# Designing a nanobody against ribosomal protein eS19

The target is eS19, a small ribosomal subunit protein from Candidatus Pacearchaeota. The site combines helices, bearing both hydrophobic and charged side chains, with a neighbouring loop.

Target sequence: MVKLSVVYDVESDKLVVALASEIQKIPELKMPEWAYFVKTSHGKERVPDNSEWWYFRAASILRQIYIKGKVGVGKLRTKYGTRKDRGHRPEKFVKASGKIIRTILQGFDKSGLTVLVKEKEFGRKLTKKGKEFIDSVANKLSREESLIKENN

Starting nanobody: QVQLQESGGGLVQAGGSLKLSCTASGLTSSLVAMGWFRQIARKKREFVASIGIVTGKTNYLDSVKGRFIISRDDAKNTLYLQMNSLKPEDTAVYYCAALALRDYRGDFDNFDYWGQGTQVTVSS

All structures and effects on binding described here come from computer prediction, not laboratory measurement. Residues are numbered sequentially along each chain, not by an antibody scheme.

Initially, the binder's Val32, Val54 and Leu101 gather around target Phe56, while its Tyr104 rests against target Val16 and Ser60. Framework residues Phe37, Arg45 and Trp114 meet target Glu45. Each design is built on and compared with the template, the best design so far.

## CDR3 and the target's loop

Is D107N a gain, a loss or a wash? A predicted wash, so the template stays. Binder Asp107 has no stable contact, whereas asparagine reaches target Lys39, and binder Arg105 picks up target Tyr80. Extra contacts need not make a better design.

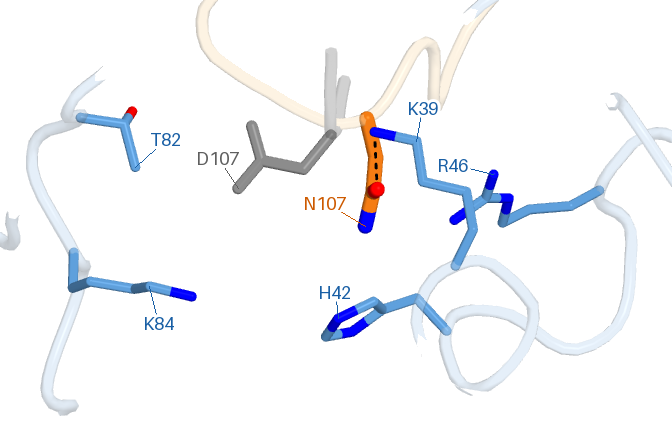
D107N near target Lys39, His42, Arg46, Thr82 and Lys84, with the old side chain gray, the new one orange and target residues blue. Dashes in these pictures mark polar contacts in a single prediction; the text goes by what most predictions agree on, which may be fewer bonds.

What is the expected effect of N59L with D109S on binding? Negative. In the template, binder Asn59 and Asp109 hydrogen-bond to the backbone of target Pro48 and Val47, respectively. The variant cannot be placed reliably. Leucine's side chain cannot hydrogen-bond, which may matter, but either substitution could be responsible.

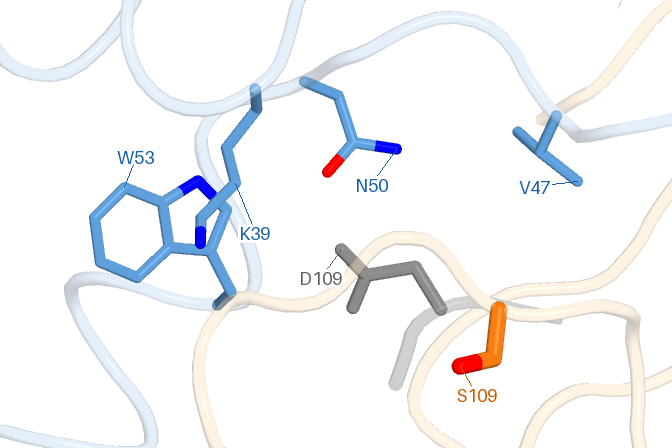
D109S with target Lys39, Val47, Asn50 and Trp53.

Does D109N tend to improve or spoil binding? It is predicted to improve it, and joins the template. Position 109 trades its backbone hydrogen bond with target Val47 for glancing contact with Arg46 and Val47. Binder Phe108 gains target Asn50, while binder Phe37 and Arg45 leave target Glu45, and binder Asn59 loses its bond to target Pro48. Removing the charge may let CDR3 settle differently.

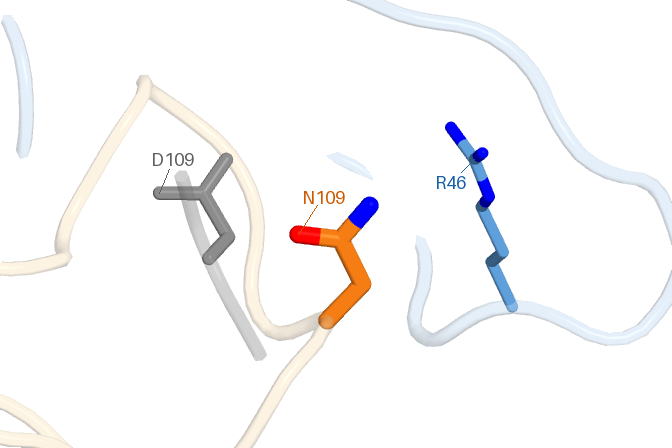
D109N beside target Arg46, with the old binder laid onto the new pose.

Does Y104N confer improved recognition of the target? No, predicted recognition worsens sharply. In the current template, binder Tyr104 lies against target Glu52, Trp53 and Phe56, hydrogen-bonding to Asn50 and the Trp53 backbone. With asparagine, no dependable pose emerges, probably because a short amide cannot replace the ring's reach and surface.

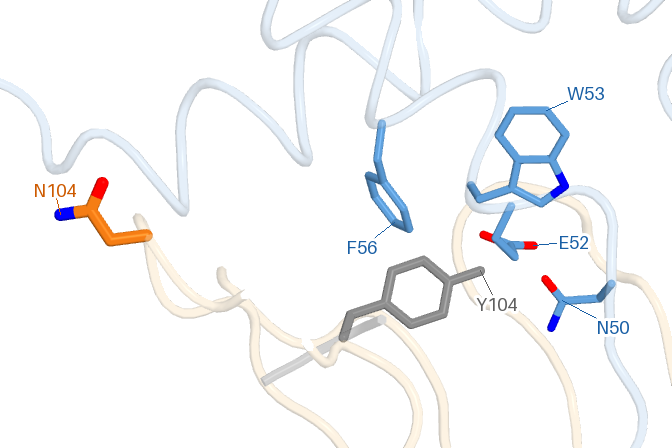
Y104N laid onto the template's pose, with target Asn50, Glu52, Trp53 and Phe56.

And Y104V: gain, loss or wash? A large predicted loss, again without a trustworthy pose. Valine is hydrophobic, but lacks the ring and hydroxyl that tyrosine offers the target around Trp53. Neither a small polar nor a small greasy residue seems sufficient.

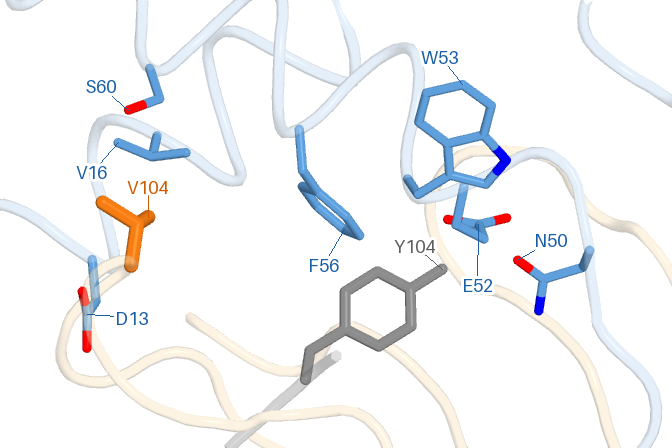
Y104V laid onto the template's pose, with target residues including Asn50, Glu52, Trp53 and Phe56.

## The CDRs around the target's helices

How does I53V affect modelled binding? Neutral. Binder Ile53 only grazes target Glu52, while valine makes a backbone hydrogen bond to it. That bond brings no evident advantage, and isoleucine stays.

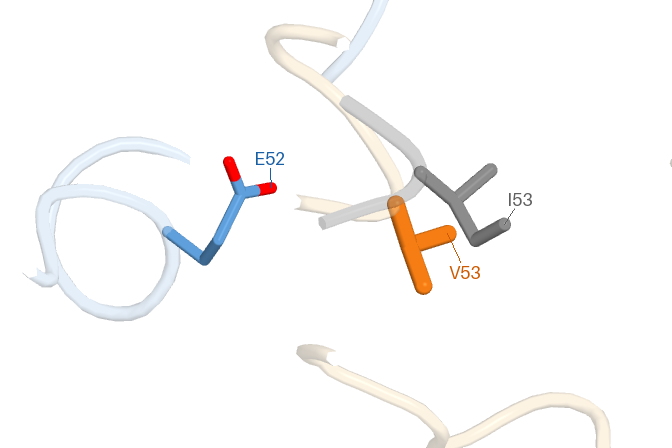
I53V beside target Glu52.

Would D112Q tend to improve binding or spoil it? It is expected to improve it, and is carried forward. Neither aspartate nor glutamine at this CDR3 position touches the target consistently, so contacts do not explain the gain.

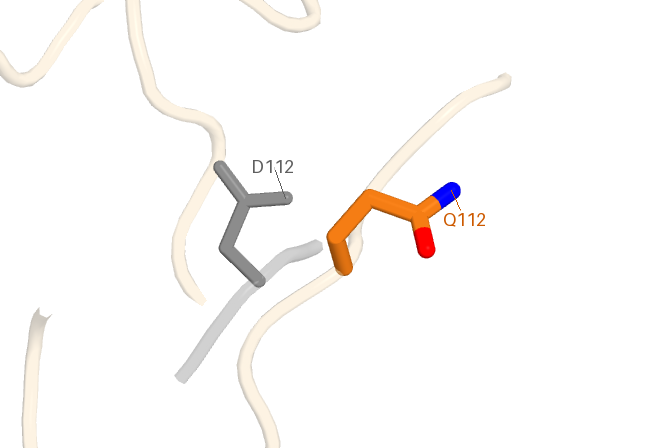
D112Q, with no target residue close enough to draw.

Do S30T and G56E together improve recognition? Yes, computed recognition improves, and both enter the template. In CDR1, Ser30 skims target Glu11, Asp13, Lys14 and Val17; threonine, with its extra methyl group, settles against Asp13 and Lys14, although binder Ser29 loses that lysine. CDR2 position 56 merely brushes target Glu52 before and after. The contacts point toward threonine, but the pairing leaves the credit uncertain.

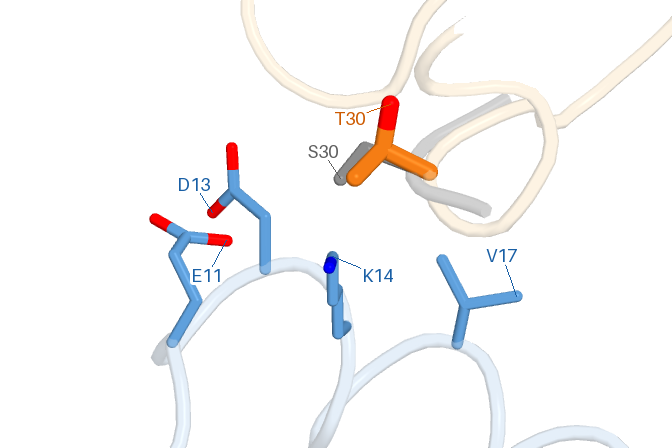
S30T with target Glu11, Asp13, Lys14 and Val17.

Is T30S with F111Y a gain, a loss or a wash? A large predicted loss. Serine gives up threonine's packing against target Asp13 and Lys14, keeping only a faint touch on Asp13. In CDR3, Phe111 has no lasting contact and tyrosine just grazes target Val47, while binder Phe108 loses target Asn50. Either substitution, or both, could be to blame.

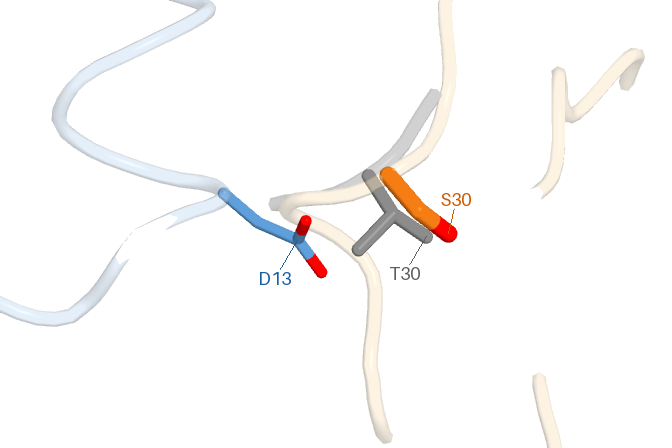
T30S beside target Asp13, with the old binder laid onto the new pose.

What is the predicted effect of L101Q on binding? Strongly negative. Leu101 in CDR3 nestles against target Asp13, Val16, Val17 and Phe56; glutamine loses Val16. Binder Thr30 also loses target Asp13, binder Phe108 swaps target Asn50 for Asp49, and binder Phe47 gains target Pro48. A polar amide probably suits this largely hydrophobic patch poorly.

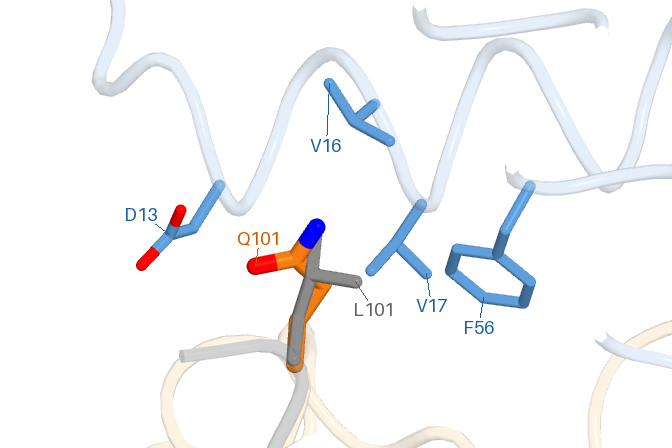
L101Q with target Asp13, Val16, Val17 and Phe56.

Does G106N tend to help or spoil binding? It is predicted to spoil it badly. The backbone of Gly106 in CDR3 hydrogen-bonds to target Asn50, whereas asparagine only skims target Thr82 in a shifted pose. The framework regains target Glu45, but binder Thr30, Val32 and Thr55 lose target Lys14, Glu52 and Ser51, respectively. Glycine may allow a turn or close approach that a side chain obstructs.

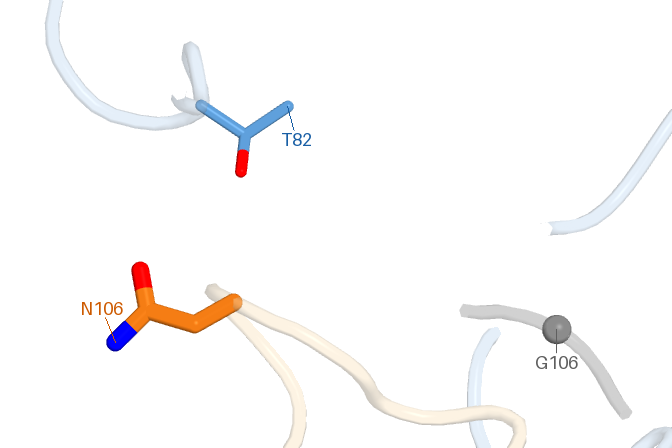
G106N beside target Thr82, with the old binder laid onto the new pose.

Does I53N confer better recognition? No, modelled recognition is essentially unaffected, and the template stands. Like valine, asparagine turns a light touch on target Glu52 into a backbone hydrogen bond. This CDR2 side chain appears to contribute little.

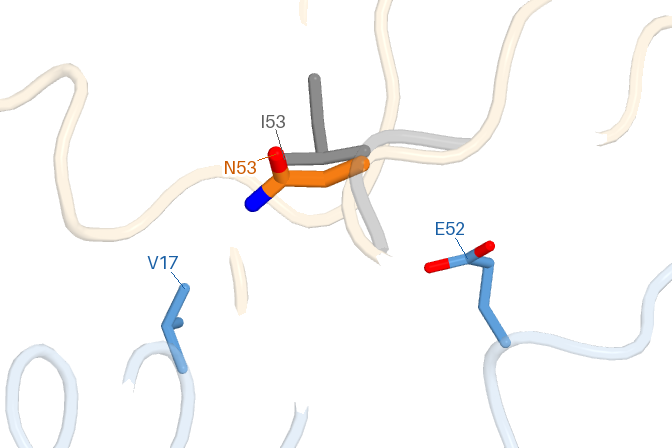
I53N with target Val17 and Glu52.

## The target's surface around Asp13

Gain, loss or wash for L101F? A predicted loss. Phenylalanine meets the same target residues as leucine, Asp13, Val16, Val17 and Phe56, so the contacts offer no explanation. The larger, flat ring may simply fit less well.

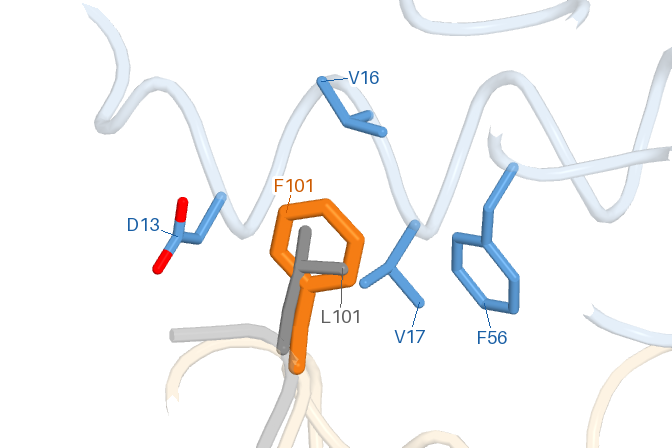
L101F with target Asp13, Val16, Val17 and Phe56.

What effect do I53L and L101I together have on computed binding? A strongly negative one. Binder position 53 still grazes target Glu52, and Ile101 keeps leucine's partners, but binder Thr30 loses target Asp13 and Lys14. Since position 53 tolerates other changes, isoleucine's branching near the backbone at 101 is the likelier cause, though it is not tested alone.

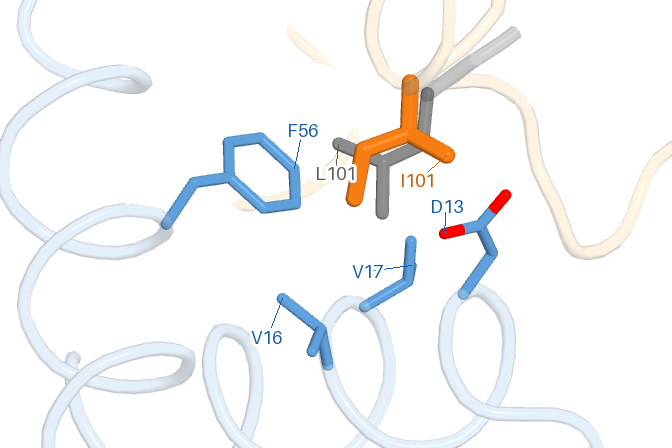
L101I with target Asp13, Val16, Val17 and Phe56.

Would L101R with F108Y improve or spoil binding? The pair is expected to spoil it severely. Binder Arg101 retains leucine's partners but brings a charge to hydrophobic surface, a cost that nearby target Asp13 may not repay. Binder Tyr108 keeps phenylalanine's contact with target Asn50 but loses Glu52. Their separate effects are unknown.

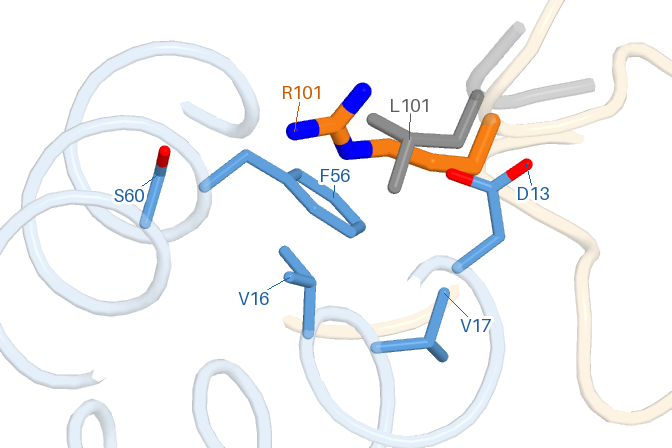
L101R with target Asp13, Val16, Val17, Phe56 and Ser60.

Do R102H and Y104N confer improved recognition? No, predicted recognition becomes far worse. Binder position 102 loses its slight touch on target Asp13, and Asn104 exchanges tyrosine's whole network for target Ser60. The pose shifts, restoring framework contacts with target Glu45 while binder Leu101 loses target Val17. Y104N is already damaging alone, so it could account for this.

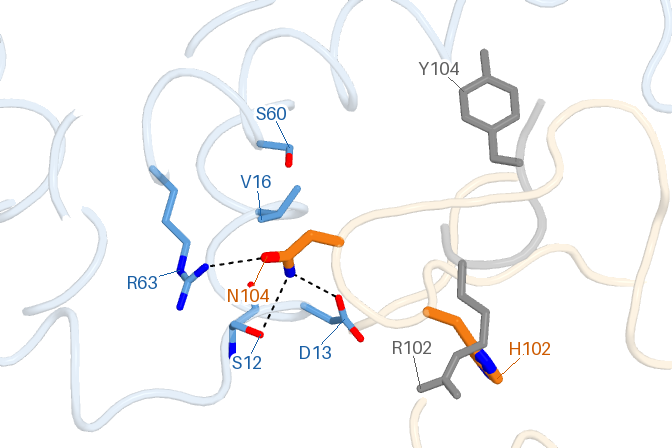
R102H and Y104N with target Ser12, Asp13, Val16, Ser60 and Arg63, the old binder laid onto the new pose.

Is T30A a gain, a loss or a wash? A predicted loss. Alanine keeps threonine's contact with target Asp13 but loses Lys14, and binder Thr55 leaves target Ser51. The smaller side chain probably cannot span both Asp13 and Lys14.

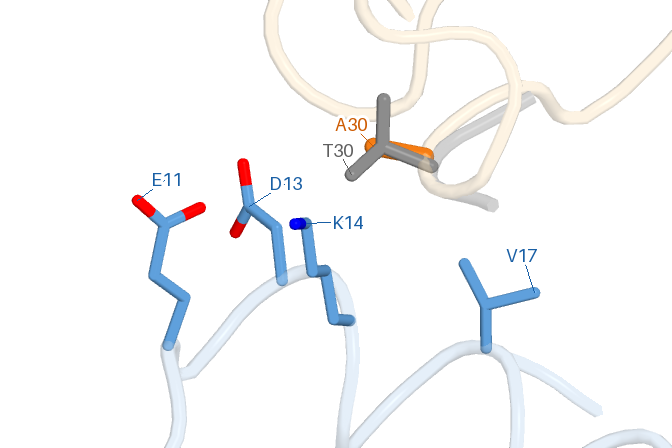
T30A with target Glu11, Asp13, Lys14 and Val17.

## The whole interface

The best design carries S30T, G56E, D109N and D112Q. It is predicted to bind far better than the starting nanobody, with a confidently modelled interface.

Final sequence: QVQLQESGGGLVQAGGSLKLSCTASGLTSTLVAMGWFRQIARKKREFVASIGIVTEKTNYLDSVKGRFIISRDDAKNTLYLQMNSLKPEDTAVYYCAALALRDYRGDFNNFQYWGQGTQVTVSS

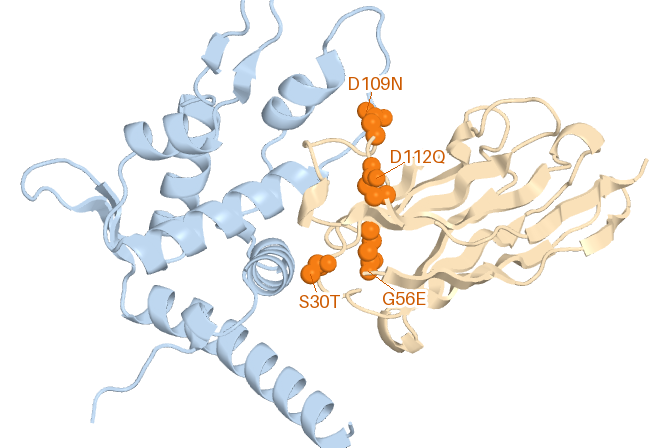
The final complex, with the target pale blue, the binder pale orange and side chains that differ from the start as orange spheres.

The predictions favor a binder that surrounds target Phe56 and engages the stretch from Asn50 to Trp53. In CDR3, they prefer leucine at 101 for the hydrophobic patch, tyrosine at 104 for packing and hydrogen bonds, and glycine at 106 beside target Asn50. Neutral amides outperform aspartate at 109 and 112, though not at 107. In CDR1, threonine at 30 suits target Asp13 and Lys14. Binder Val32, Val54 and Thr55 also carry the modelled interface but are never varied, while Asn59 and Phe108 make contacts but are changed only in pairs. Position 53 accepts valine or asparagine.

The predictions argue against shrinking binder Tyr104 or Thr30, putting asparagine at 106, or placing polar or bulkier residues at 101. They also give no reason to chase framework contacts with target Glu45, which accompany the less favored poses.